A nanobody against a Methylobacterium PAC domain-containing protein

The surface covered by the nanobody on this PAC domain-containing protein from Methylobacterium was largely helical. A hydrophobic patch of tryptophan and aliphatic side chains lay near a short loop with accessible backbone groups, flanked by acidic and basic residues.

Target sequence: MDHSDDVVSEAALIAALDASGGVGFWMWDIVNDDARADPVTALLFNISPARSRAGVSLAEILRAVYHEDQAHISQVILDCVQSGGSYTAEYRVQSPEGRLRWLFTRGHFYLDEAGHPTTGRGVVVEISDSKPTRTAFATRDGRTIEDALNKTADLCLSLHNAVSEFGDPRIVALTETLLLEIGKHLADRQRSGPNPSLH

Starting nanobody: QVQLVESGGGMVQPGGSLRLSCAASGFFFVIYSMSWVRRAPGKGPEWVSTITGLGGFANYADSVKGRFTISRDNAKNTLYLQMNSLKPEDTALYYCAAMFNRGEYVHWGQGTQVTVSS

Structure prediction before any mutation:
Amino acid sequence: MDHSDDVVSEAALIAALDASGGVGFWMWDIVNDDARADPVTALLFNISPARSRAGVSLAEILRAVYHEDQAHISQVILDCVQSGGSYTAEYRVQSPEGRLRWLFTRGHFYLDEAGHPTTGRGVVVEISDSKPTRTAFATRDGRTIEDALNKTADLCLSLHNAVSEFGDPRIVALTETLLLEIGKHLADRQRSGPNPSLH
Amino acid sequence: QVQLVESGGGMVQPGGSLRLSCAASGFFFVIYSMSWVRRAPGKGPEWVSTITGLGGFANYADSVKGRFTISRDNAKNTLYLQMNSLKPEDTALYYCAAMFNRGEYVHWGQGTQVTVSS
């Protein structure tokens, strides 16, 4: 078998997914178009962990999104950035070898006091591609979020946003552990199917 | 095939206005940050302005703040630069460029000439 020394490899991705339970996270400085992610998310989007720590553009992130899904996902993100708030999406990413994986993302975009977009944060969950009937979608939440898990996820994303500015590495690491655990609960719900009472 | 085609340049008197356009094709325009870069006679390239794709945030070089406005129409795959209160120092060849990452431009136009003189 070919054995690549490249940080971006199928073996590295599978190992990272197993270690994280299929969950990763990302952050995006919208003003400077500077996106960063944990190693799991980076590898899912065909980006080395080193490049992800250095920061990449949204364009590089979205290049991994399957071409049929790109326009819709991009439009929902654009709308959500301008208004702030949460979105949920299921979509495909494609490896350099052509392998497709289904991802679930819940993201939140923040505004400053003047109403200008500032940052975005989210969780990414790898969901099984053994269910070929999945349909790509992206949808924005309304003003009121009544689902307890969605509310918990959004509060944790907001906490992560705040503590990253604070900069204490222990508190940041604890918050990231919590975010990954919440992401596992989102993954379990998505693998079991959506609940119509999620309003 | 990727193309960036600038237009709207010309000669104008000091204090005048011009609007530059850049028509993009062959790539997914909306996700790219887009820049205007200019090259004055005998000088190297000078960054003028950048606008992000999805966020639509604009930033400007100090020399043009308050006089120039960058904008984009993602439905028409077109980038614009409104230039007001033009000065002789603004005379340059103006390029449209697509930014892949910070400091990394992957697509360039051929430029449009702006000349500001009495």

All structures were computed, and every effect on binding is a prediction drawn from them, not a measurement. Numbering is sequential along each chain and follows no antibody scheme.

In the starting binder, CDR1 laid F28, I31 and Y32 against the target's helices, while its S33 hydrogen-bonded to target D33. L54 of CDR2 sat on the hydrophobic patch, and F100 and N101 of CDR3 met target S57 and E60. Each mutant was compared with the reference, the best design up to that point.

Were the binder to take on V30H and F100Q, the models indicated, the result would be a large improvement in binding. In CDR1, V30 had no steady partner, and histidine only grazed target S74 and L78. Glutamine at 100 gave up the ring's packing on target R63, stayed against E60 and added a hydrogen bond between its backbone and that of S57. Binder M99 settled on target D33, although binder N101 lost its bond to E60. A polar residue may have suited this charged area better, but neither edit was tested alone. The mutant became the reference.

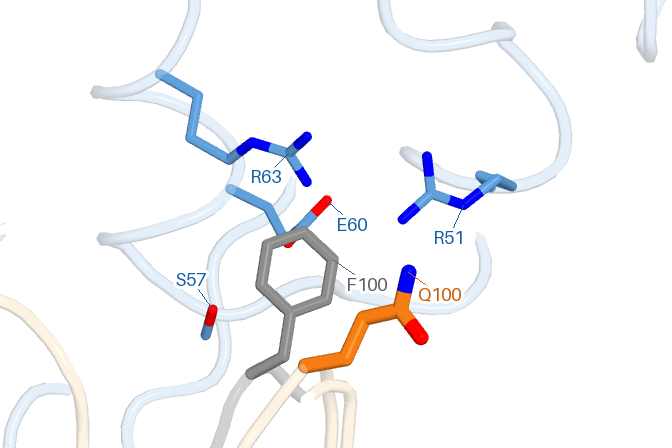
F100Q, with the old side chain in gray, the new one in orange, and target R51, S57, E60 and R63 in blue. Dashes in these pictures mark polar contacts in a single prediction; the description keeps to bonds found in a majority of the models.

When it came to L54R with Q100N, predicted binding got far worse. Binder L54 had rested on target L58, I77 and L78, and the mutant could not be placed reliably. A charge on that nonpolar patch was a plausible cause, though the shorter amide at 100 may also have fitted poorly.

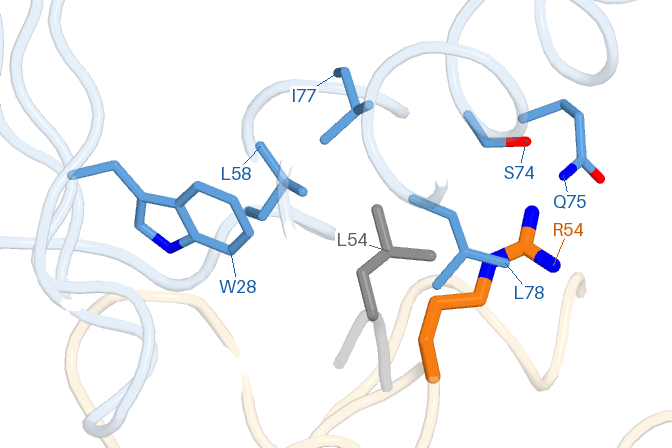
L54R laid onto the reference pose, near target W28, L58, I77 and L78.

If Q100E alone was introduced, binding was expected to weaken sharply. Glutamate formed a salt bridge with target R63, but lay close to the like charge of E60 and lost the backbone-to-backbone bond with S57. Since glutamine and glutamate are nearly identical in shape, repulsion from E60 probably outweighed the new ion pair.

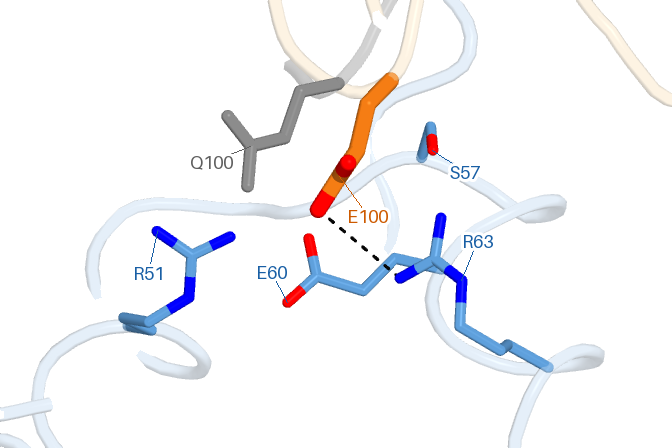
Q100E with target R51, S57, E60 and R63.

Had the binder taken on Y32R, G55R and F57N, the predicted result would have been a heavy loss of binding. In the reference, Y32 lay on target A59, while in CDR2 G55 skimmed target L78 and V81, and F57 covered target I30, V31 and P117. No dependable pose emerged. Exchanging two aromatic rings for polar groups presumably cost nonpolar contact, but the blame could not be apportioned.

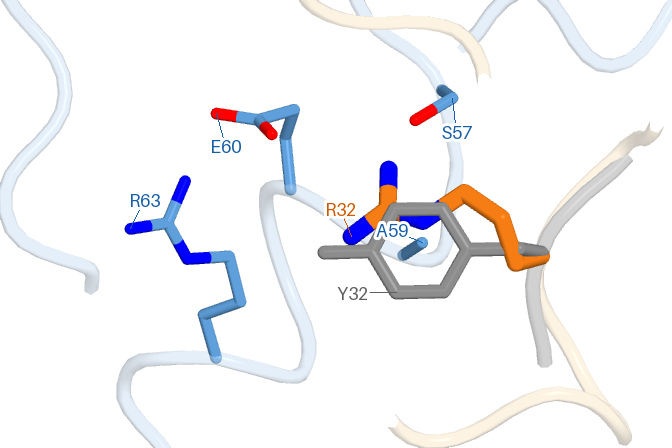
Y32R superimposed on the reference pose, with target S57, A59, E60 and R63.

As for Y32R combined with S33E and N59D, modelled binding fell steeply. Binder S33 had hydrogen-bonded to target D33, and N59 of CDR2 had lightly touched target V31 and N32. The mutant's placement was uncertain, but the old geometry would have put glutamate beside target D33 and arginine near target R63, both potentially repulsive pairings.

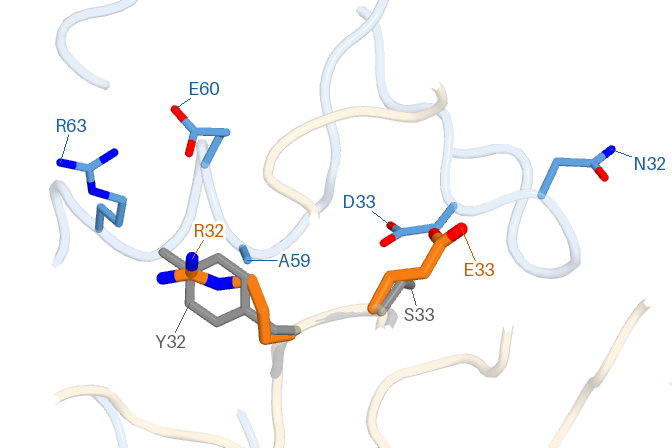
Y32R and S33E laid onto the reference pose, with target N32, D33, A59 and R63.

If Y32H was introduced by itself, binding was predicted to weaken greatly. The models yielded no trustworthy arrangement from which to read new contacts. Histidine is aromatic but smaller and more polar than tyrosine, which suggested that covering the methyl group of target A59 took a broader ring.

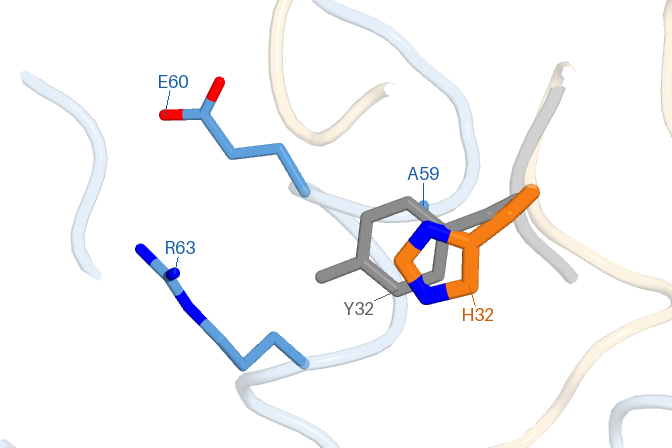
Y32H with target A59, E60 and R63.

Were the binder to carry Y32A, L54D and N101S, the computed result would be a large loss of binding. The three original side chains had packed, respectively, on target A59, the hydrophobic patch and V56. The mutant had no reliable pose. Trimming these contacts and bringing a carboxylate to the patch could each have contributed.

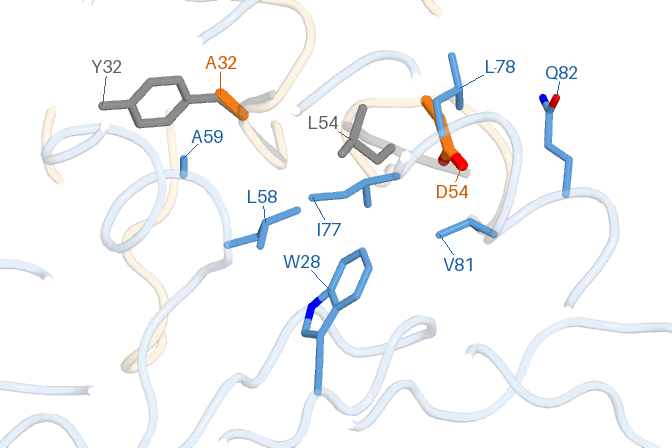
L54D and Y32A overlaid on the reference pose, with target W28, L58, A59, I77 and L78.

In the case of S33G with G55A, predicted binding got much worse. Glycine at 33 lost the hydrogen bond to target D33, and binder M99 also left that residue. Alanine at 55 reached target P117 and new hydrogen bonds appeared elsewhere, but binder Q100 lost its backbone pairing with target S57. The gains apparently did not repay the losses at D33 and S57, though either edit could have been responsible.

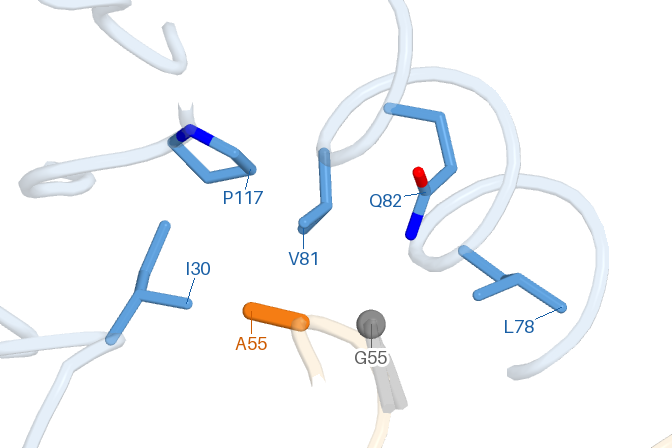
G55A with target I30, L78, V81, Q82 and P117.

If M99H was introduced into CDR3, binding was expected to drop severely. Methionine had lain against target D33, and the histidine mutant could not be positioned with confidence. A flexible, unbranched chain may have fitted where a rigid ring could not.

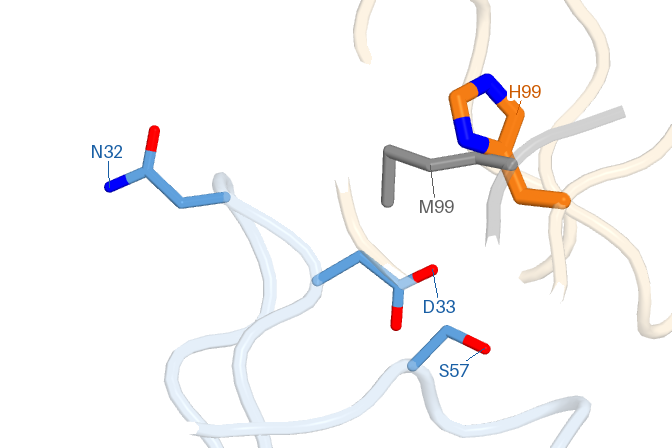
M99H with target N32, D33 and S57.

Had the binder taken on L54E alone, the modelled result would have been far weaker binding. No convincing pose replaced the one in which leucine met target L58, I77 and L78. Burying a charge against hydrocarbon strips away its water without supplying a partner, an explanation that also fitted the arginine and aspartate mutants at this position.

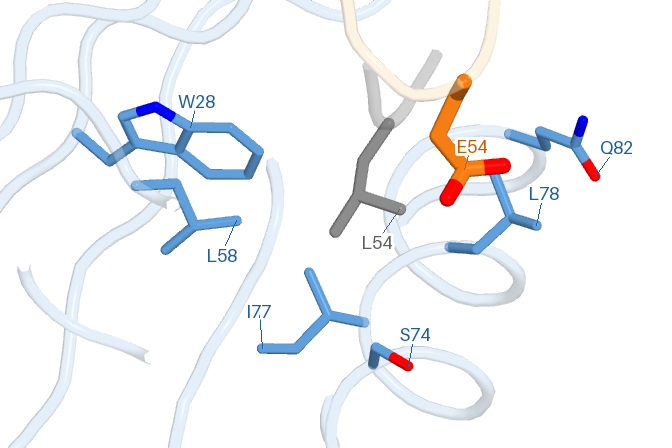
L54E laid onto the reference pose, among target W28, L58, I77 and L78.

When it came to Y32W, predicted binding got better. Tryptophan kept the contact with target A59 and extended to R63. An indole offers a wide face to an arginine side chain, and a need for broad aromatic surface would also account for the poor showing of mutants with histidine, alanine or arginine here. The edit was carried into the reference.

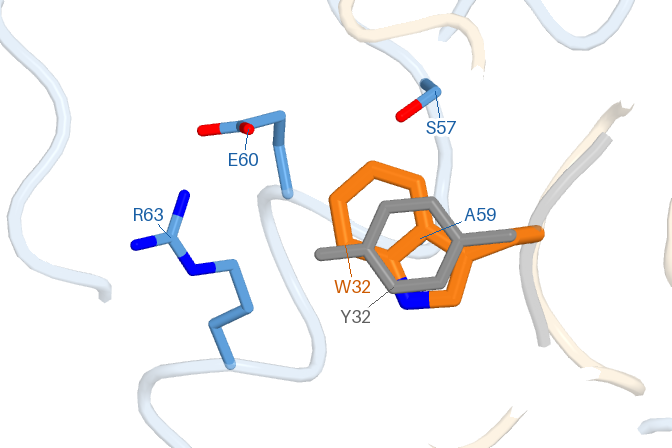
Y32W with target S57, A59, E60 and R63.

If F57K and M99E were introduced, binding was computed to weaken. Lysine kept target V31 and hydrogen-bonded to N32, but lost the ring's contacts with I30 and P117. Glutamate found no steady partner, whereas methionine had packed on target D33 and made a backbone hydrogen bond to S57. The pose shifted, and binder W32 parted from target R63. Both lost packing and an acid near D33 were plausible causes.

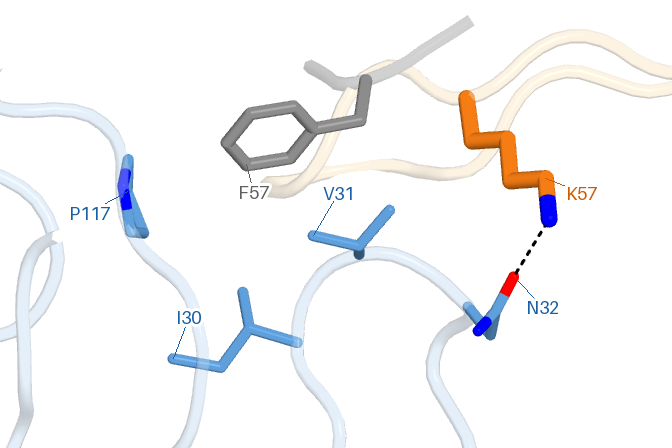
F57K with target I30, V31, N32 and P117.

Were the binder to adopt I31V, Q100R and N101Q, the predicted result would be an improvement in binding. Valine preserved the contacts with target A59 and L62. Arginine kept the backbone bonds to target S57 and replaced a hydrogen bond to E60 with a salt bridge, despite the nearby positive charges of R51 and R63. At 101, where asparagine had only brushed the surface, the longer glutamine hydrogen-bonded to target R51 and packed on R51 and V56. The contacts pointed to CDR3, but no edit was isolated, and all three entered the reference.

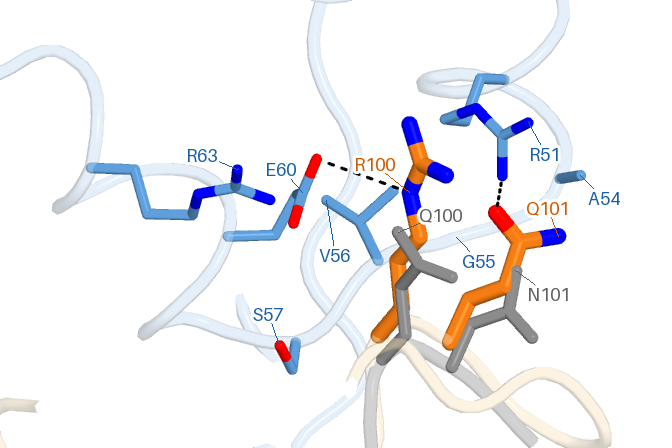
Q100R and N101Q with target R51, V56, S57, E60 and R63.

As for V31I, M99E and Q101N together, modelled binding got far worse. Isoleucine touched the same residues as valine, but asparagine lost target R51, and glutamate left D33 and scarcely reached S57. Retaining binder R100 was evidently not enough to offset these changes.

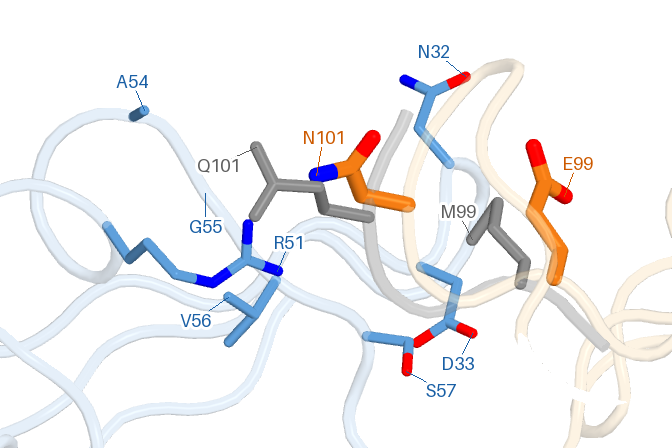
Q101N and M99E with target D33, R51, V56 and S57.

If F57K and R100Q were introduced, binding was expected to weaken greatly. Lysine held only target V31, and glutamine made a hydrogen bond to E60 in place of the salt bridge. Binder L54 also slipped off target L58 and I77, so the loss may have involved both nonpolar and charged contacts.

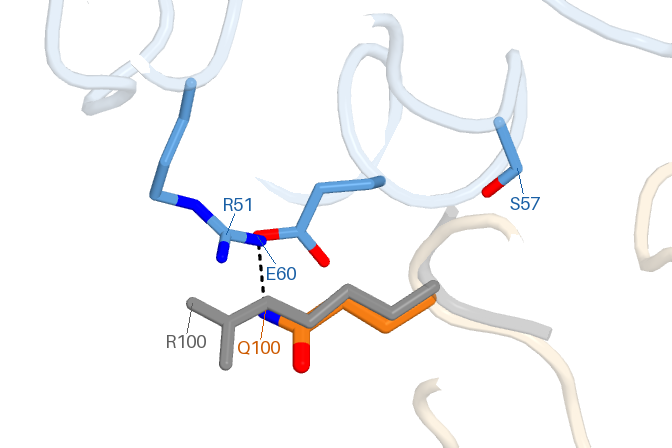
R100Q with target R51, S57 and E60.

The best design overall carried V30H, I31V, Y32W, F100R and N101Q. Its interface was modelled with confidence, and it was predicted to bind far better than the start.

Final nanobody: QVQLVESGGGMVQPGGSLRLSCAASGFFFHVWSMSWVRRAPGKGPEWVSTITGLGGFANYADSVKGRFTISRDNAKNTLYLQMNSLKPEDTALYYCAAMRQRGEYVHWGQGTQVTVSS

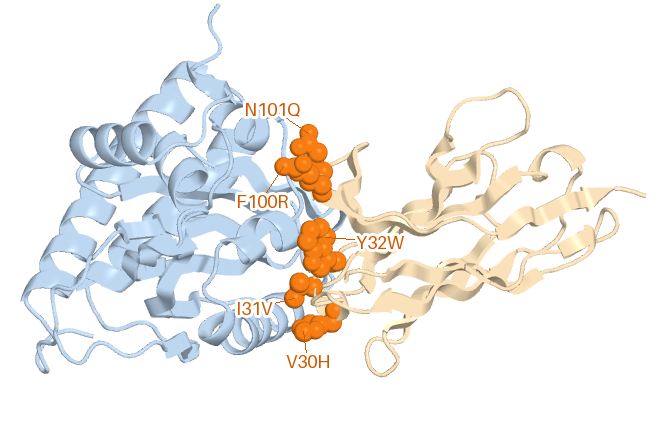
The final complex, with the target pale blue, the binder pale orange and side chains that differ from the start as orange spheres.

The predictions favored a binder with nonpolar groups at three sites: leucine at 54 on target W28, L58, I77 and L78, phenylalanine at 57 on target I30, V31 and P117, and tryptophan at 32 across target A59 and R63. Against target D33, they favored a small hydrogen-bonding serine at 33 and a flexible, neutral methionine at 99. In CDR3, the preferred combination had arginine at 100, pairing with target E60 and the S57 backbone, and glutamine at 101, long enough to engage target R51. Single edits argued against an acid at binder positions 54 or 100 and histidine at 32 or 99. Combined edits suggested, less directly, avoiding acids beside target D33 and polar replacements for binder F57.